# Mutating a minibinder against nucleoid-associated protein H4K34_03115

The binder covers a mostly helical, methionine-rich surface formed by the N-terminal and C-terminal regions of its target, the Croceimicrobium nucleoid-associated protein H4K34_03115.

Target sequence: MFGNIKDMMGKLQEAQAQAKDMKDRLEQIEIKESFQGIEIVINGNRKLRDLKIDPALAQDAEELEDKLLLALNKALEKAEALHDAEMKKMASGMMPGLDMFN

Starting 94-residue minibinder: SERARRVAILADARDLYDALLRRPGLSERARRNLRELRDIADEGIHFPDPEEQEEAIDVALNGIEVFLFAMSLKGRGDPRLERRFAAIREAYRQ

Structure prediction before any mutation:
């Protein structure tokens, strides 16, 4: 009974360490999306790190909103692809802790 | 009482594991580990030693957290289950 708890605790500690390592690696990988005067930097955890807007766009709020929405969606799509690619790379390198729920 | 609180946490965790076990698409490995964790929570309800109950709670709650994280990484997160888990963690903190 308590041996089962200790065994499971060890499996969970390994899984938690691997989850943290993966999250930390995704945090450091960034991509830049540029679209029609808008530049966005987003990381593998889908966190926005930088946003730059050409001042010429600031004169028409509706145009800015339309372009910003498109730029954000493009950046999110690329961040998701980055996340999936890193997941695939890590899966080929073994993730035995997280395997307990695969 | 403190014991009554620990028992309530373990029962809530056990019931959440039952909900997790009903999810579609579980591998046999995932199902086996979820069942073992569910049984740890259920058996922990009856542990006479408070320290052993606290260990059962720790394992049960960490197991839910890791499972929900793994599902989120696969794009299969469920906000209702995540909220339910958050409520259990909050009850345990107090």
């Amino acid at each position: 009974m308590f041996g089962n708890i200790k065994d499971m605790m060890g499996k969970l500690q390994e899984a938690q360490a691997q989850a943290k390592d993966m999250k930390d690696r995704l945090e450091q990988i960034e991509i830049k999306e540029s679209f029609q005067g808008i530049e966005i930097v987003i990381n593998g955890n889908r966190k926005l790190r930088d946003l730059k807007i050409d001042p010429a766009l600031a004169q028409d709020a509706e145009e800015l909103e339309d372009k910003l929405l498109l730029a954000l969606n493009k950046a999110l799509e690329k961040a998701e692809a980055l996340h999936d690619a890193e997941m695939k790379k890590m899966a080929s390198g073994m993730m035995p802790g997280l395997d307990m729920f695969n | 009482s403190e014991r009554a609180r620990r028992v309530a946490i373990l029962a809530d965790a056990r019931d959440l594991y039952d909900a997790l076990l009903r999810r579609p698409g579980l591998s046999e490995r995932a199902r086996r580990n979820l069942r073992e964790l569910r049984d740890i929570a259920d058996e922990g309800i009856h542990f006479p030693d408070p320290e052993e109950q606290e260990e059962a709670i720790d394992v049960a709650l960490n197991g839910i957290e890791v499972f929900l994280f793994a599902m989120s990484l696969k794009g299969r997160g469920d906000p209702r289950l995540e909220r339910r888990f958050a409520a259990i963690r909050e009850a345990y903190r107090q």

Every structure and binding outcome here comes from computation rather than measurement. Each design mutates the running best, initially the starting binder, and is compared with it. Residues belong to the binder unless marked as the target's.

## E52->F/N62->H

Problem: Does E52->F/N62->H leave predicted affinity intact?

Solution: Yes, predicted affinity is about the same. In helix 3, F52 adds target M1 and I5 to its contact with target F2, while H62 keeps the hydrogen bond to target Q16 and reaches target M9 and L12. F47 loses target F2 and I5, possibly offsetting these gains. Neither mutation is kept.

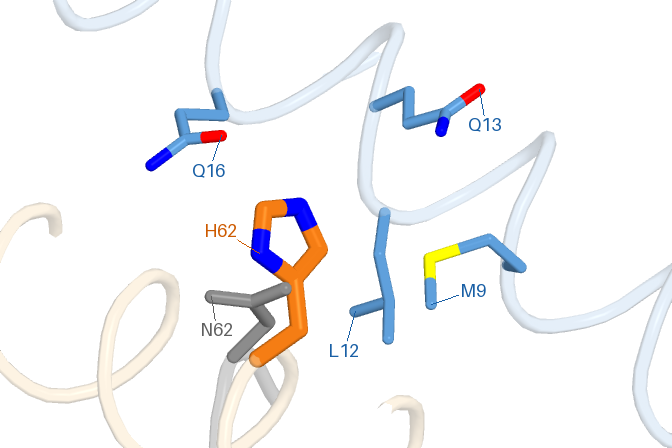
N62->H, with the old side chain gray, the new one orange, and target M9, L12, Q13 and Q16 blue. Throughout, dashed lines are the polar contacts of just the one model drawn; some don't hold up in repeat predictions, and the text doesn't count them.

## E55->G/G63->L

Problem: Would E55->G/G63->L disrupt predicted binding?

Solution: Yes, predicted binding is severely disrupted, and no reliable complex emerges. Glycine removes E55's salt bridge to target K6 and may loosen helix 3. Leucine may crowd the spot where G63 grazes target L12 and F101.

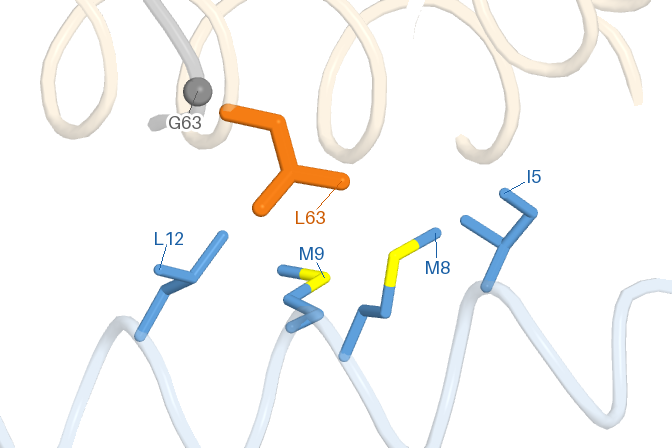
G63->L beside target I5, M8, M9 and L12.

## E55->L/L73->M

Problem: Is E55->L/L73->M bad news for modelled binding?

Solution: No, good news: modelled binding rises. L55 trades the salt bridge for packing against target I5 and M9. M73 retains target M22 and M87 and adds target A91 and L98. Both plausibly suit this greasy surface, and both carry forward.

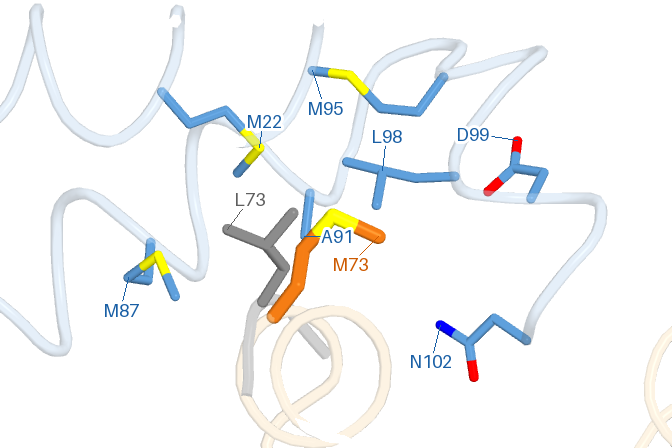
L73->M near target M22, M87, A91 and L98, with the old binder overlaid on the new pose.

## E36->N/F47->Y

Problem: What does E36->N/F47->Y do to predicted binding?

Solution: It greatly weakens predicted binding. In helix 2, N36 only skims target M8, where E36 packs. In the following loop, Y47 keeps target M1 and I5 but loses target F2, perhaps because its hydroxyl suits that nonpolar patch poorly.

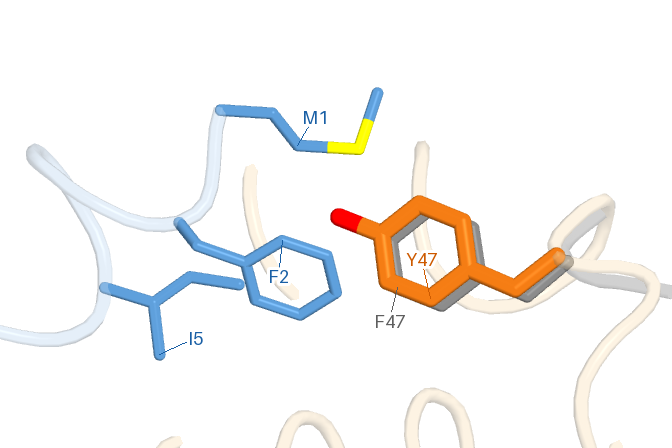
F47->Y beside target M1, F2 and I5.

## A70->N/L81->H

Problem: Does A70->N/L81->H preserve computed affinity?

Solution: Computed affinity actually increases. Where A70 hardly reaches the target, N70 rests against target F101 and hydrogen-bonds to target N102 and the backbone of target L98. H81, in helix 4, makes no lasting contact, so N70 is the likelier contributor, though neither is tested alone. Both join the running best.

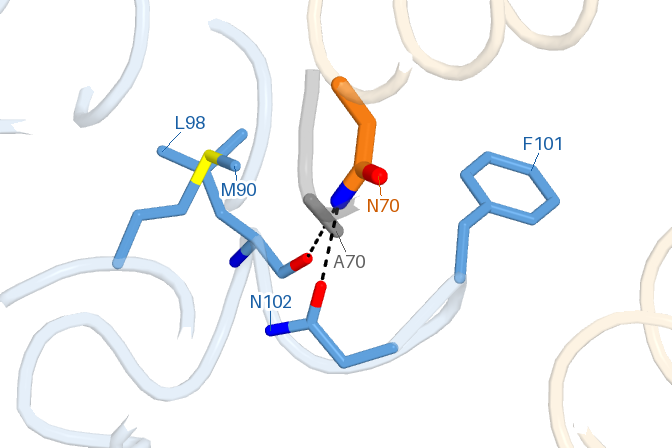
A70->N beside target M90, L98, F101 and N102.

## F67->Y/F69->D

Problem: Would F67->Y/F69->D disrupt modelled binding?

Solution: Yes, modelled binding weakens. Y67 still meets target F101, but D69 replaces packing against target A19, M22, K23 and L98 with a salt bridge to that lysine. The charge pair probably cannot replace the ring's broad coverage.

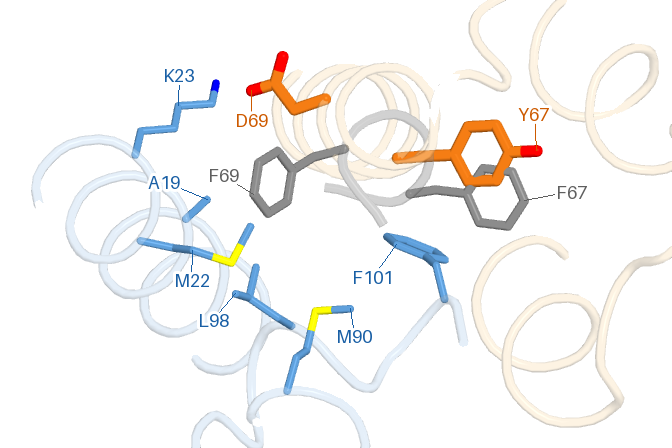
F67->Y/F69->D among target A19, M22, K23, L98 and F101.

## L34->S/L37->Q

Problem: Is L34->S/L37->Q bad news for predicted binding?

Solution: Yes, predicted binding suffers badly. Both helix 2 leucines touch target F101, and L37 also meets target M8. The mutant adopts a different pose, with S34 disengaged and Q37 against target L12, suggesting that these nonpolar contacts help position the binder.

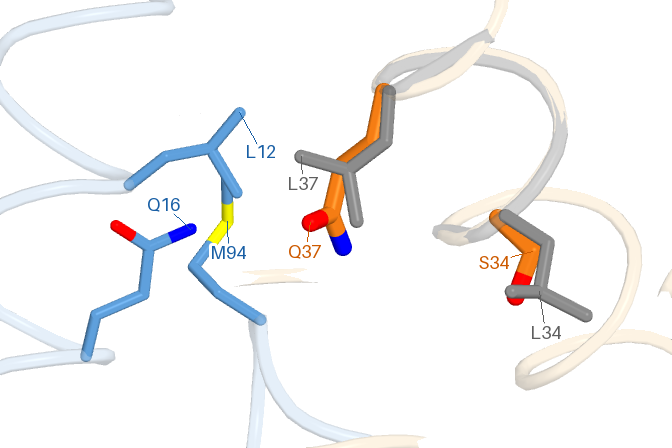
L34->S/L37->Q near target L12, Q16 and M94, with the old binder overlaid on the new pose.

## L55->E/V66->L

Problem: What does L55->E/V66->L do to computed binding?

Solution: It weakens computed binding. Restoring glutamate gives up most of the packing against target I5 and M9. L66 keeps target L12 and A15 but exchanges target F101 for Q16, so it no longer links the target's two ends. Either loss could matter.

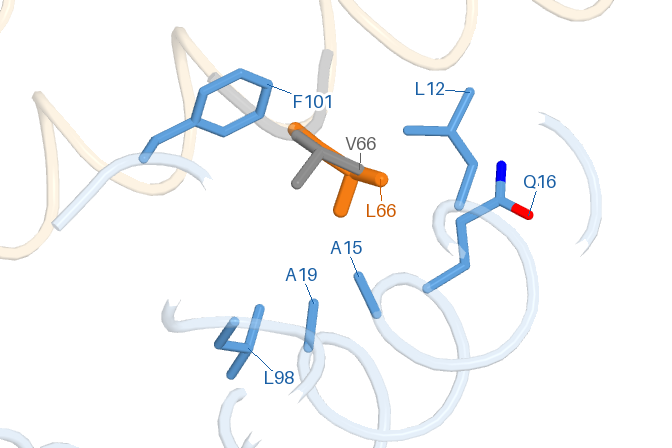
V66->L beside target L12, A15, Q16 and F101.

## I40->L/E65->R

Problem: Does I40->L/E65->R leave modelled affinity intact?

Solution: No, modelled affinity drops sharply. L40 keeps target I5 but loses target M8, and R65 lacks E65's hydrogen bond to target Q16. Altered branching at 40, reversed charge at 65, or both may be responsible.

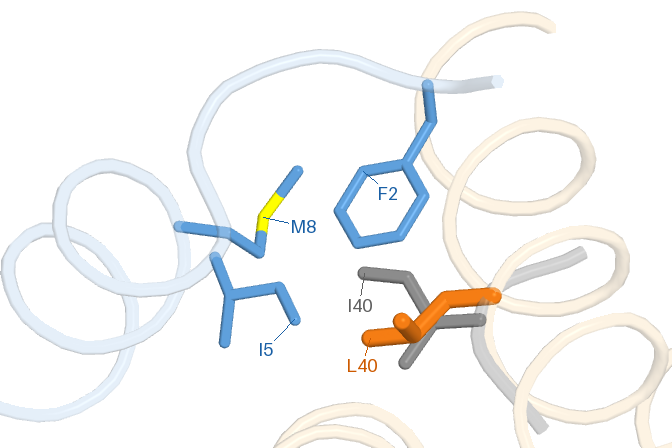
I40->L beside target F2, I5 and M8.

## F47->M/N70->R

Problem: Would F47->M/N70->R disrupt predicted binding?

Solution: Yes, predicted binding falls steeply. F47 covers target M1, F2 and I5, whereas M47 merely brushes the isoleucine. R70 retains target F101 and N102 but loses the backbone hydrogen bond to target L98. The ring and the short amide may fit better than these flexible replacements.

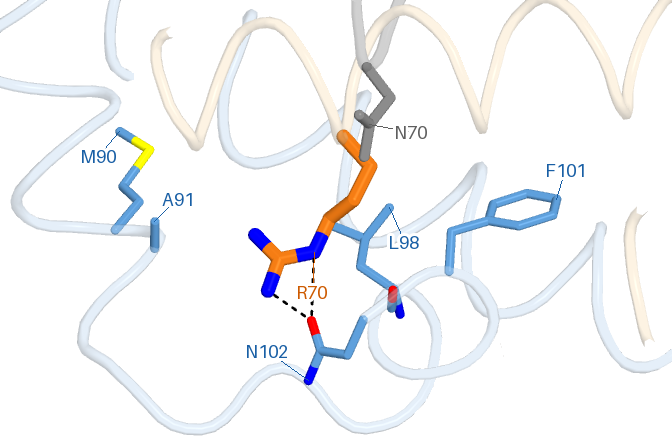
N70->R beside target M90, L98, F101 and N102.

## L37->I/F69->R

Problem: Is L37->I/F69->R bad news for computed binding?

Solution: Yes, computed binding suffers. I37 keeps target M8 but swaps target F101 for L12. R69 gives up the ring's packing and only grazes target Q16 and A19, again suggesting that charge suits this position poorly.

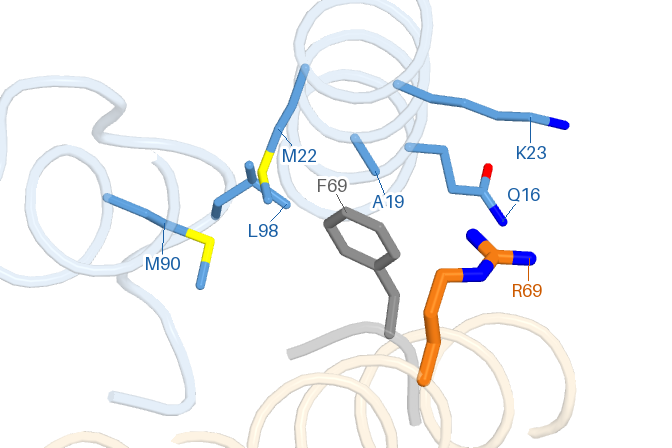
F69->R beside target Q16, A19, M22, K23 and L98.

## L37->K/F67->I

Problem: What does L37->K/F67->I do to predicted binding?

Solution: It drastically weakens predicted binding. The binder cannot be placed reliably, so any explanation is tentative: lysine brings charge toward target M8 and F101, while isoleucine removes an aromatic partner of that same phenylalanine.

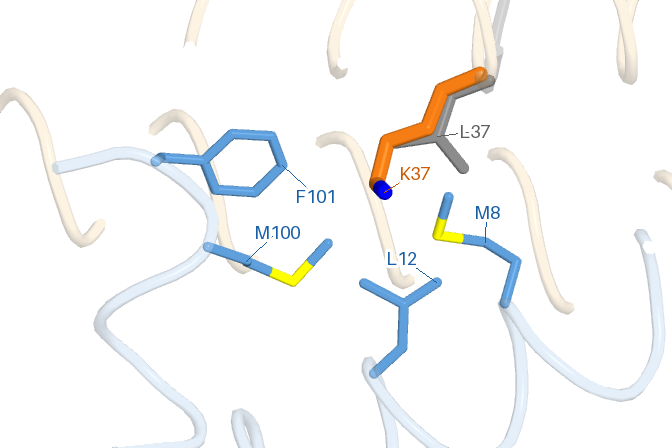
L37->K near target M8, L12, M100 and F101, with the variant overlaid on the earlier pose.

## L55->N/K74->Y

Problem: Does L55->N/K74->Y leave computed affinity intact?

Solution: No, computed affinity drops a long way. Polar N55 loses target M9 and scarcely meets target I5, consistent with a preference for leucine here. Y74 keeps the hydrogen bond to target N102 but loses lysine's packing against target M90.

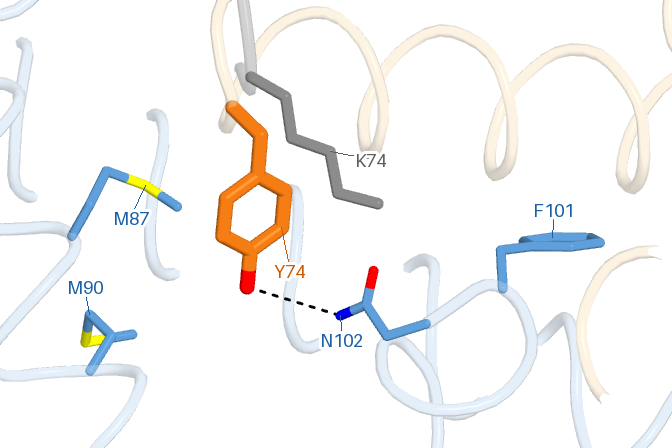
K74->Y beside target M87, M90, F101 and N102.

## N33->Y/K74->E

Problem: Would N33->Y/K74->E disrupt modelled binding?

Solution: Yes, modelled binding is heavily disrupted, with no trustworthy pose. In the running best, N33 hydrogen-bonds to the backbone of target M100, and K74 to target N102. A bulky ring and a reversed charge may undo this hold on the target's tail.

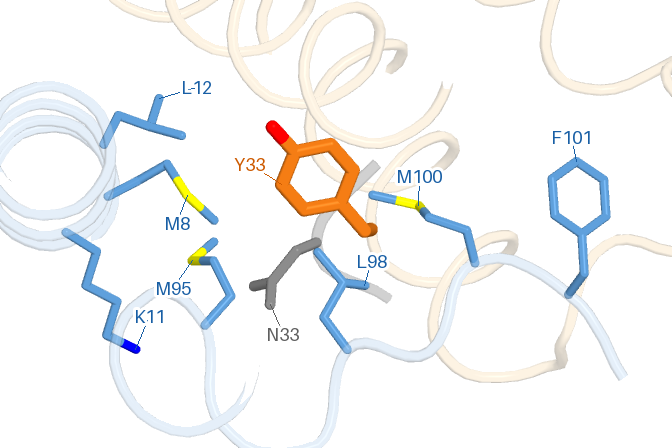
N33->Y beside target M8, K11, M100 and F101.

## I40->M/N62->Y

Problem: Is I40->M/N62->Y bad news for predicted binding?

Solution: No, the predicted effect is roughly neutral. M40 adds target N4, and Y62 spreads over target M9, L12, Q13 and Q16. Positions 62 and 65 lose their hydrogen bonds to target Q16, perhaps cancelling the extra packing. The running best stands.

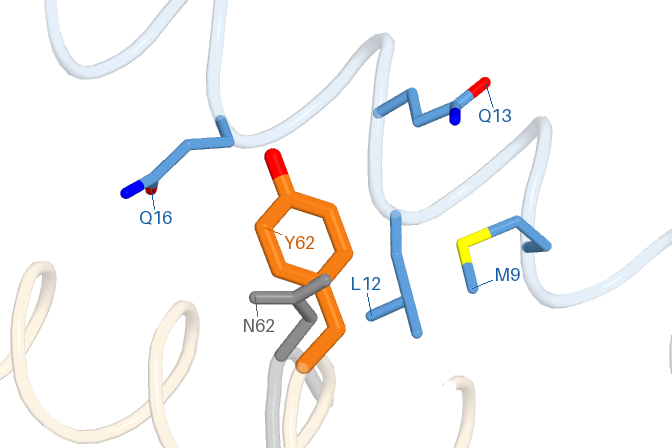
N62->Y beside target M9, L12, Q13 and Q16.

## E36->V/V66->L

Problem: What does E36->V/V66->L do to modelled binding?

Solution: It weakens modelled binding. The pose shifts, V36 loses target M8, and position 66 moves from target L12, A15 and F101 to target Q16, A19 and K20. Both designs containing L66 fare worse, hinting that leucine is too long here, though neither isolates it.

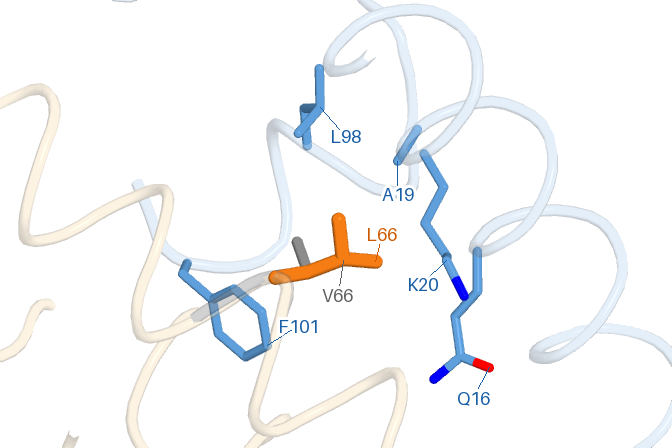
V66->L near target Q16, A19 and K20, with the old binder overlaid on the new pose.

## D58->E/N62->A

Problem: Does D58->E/N62->A preserve predicted affinity?

Solution: Predicted affinity actually increases. E58 loosens D58's contact with target M9, while A62 trades hydrogen bonding and packing with target Q16 for contact with target L12. These contacts do not clearly explain the gain, though both new residues generally favor helices and may steady helix 3. Both are kept.

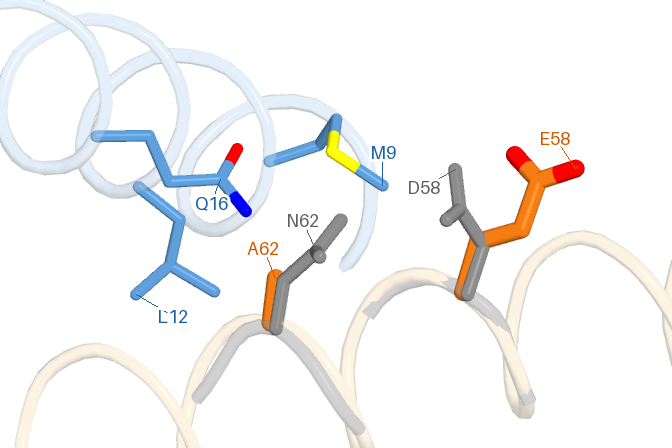
D58->E/N62->A beside target M9, L12 and Q16.

## E55->L/D58->E/N62->A/A70->N/L73->M/L81->H

The overall best design carries these mutations. It has a confidently modelled interface and is predicted to bind far better than the start.

Final sequence: SERARRVAILADARDLYDALLRRPGLSERARRNLRELRDIADEGIHFPDPEEQELAIEVALAGIEVFLFNMSMKGRGDPRHERRFAAIREAYRQ

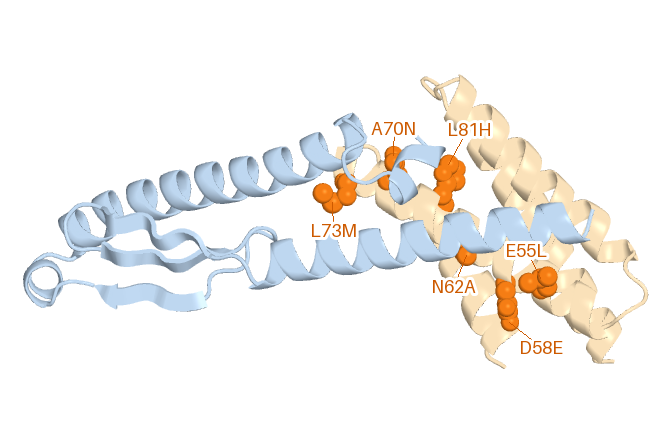
The final complex, with the target pale blue, the binder pale orange and the mutated side chains as orange spheres.

## What this target wants

The predictions favor a nonpolar face spanning both ends of the target, although paired mutations make each position's preference an inference. I40, aromatic F47, L55 and V59 cover the target's N-terminal region. L34, L37, compact V66 and F67 surround target F101, while aromatic F69 and flexible M73 meet target M22 and its neighbors.

Polar side chains are favored where they have partners: N33, N70 and K74 hydrogen-bond to the target's tail, and E65 to target Q16. Alanine suffices at 62, where designs with larger rings add contacts without predicted benefit.

The predictions argue against polar or charged replacements at 34, 37, 55 and 69, leucine at 66, and changes that loosen the contacts of E36, I40 or F47 or the hydrogen bonds to the target's tail.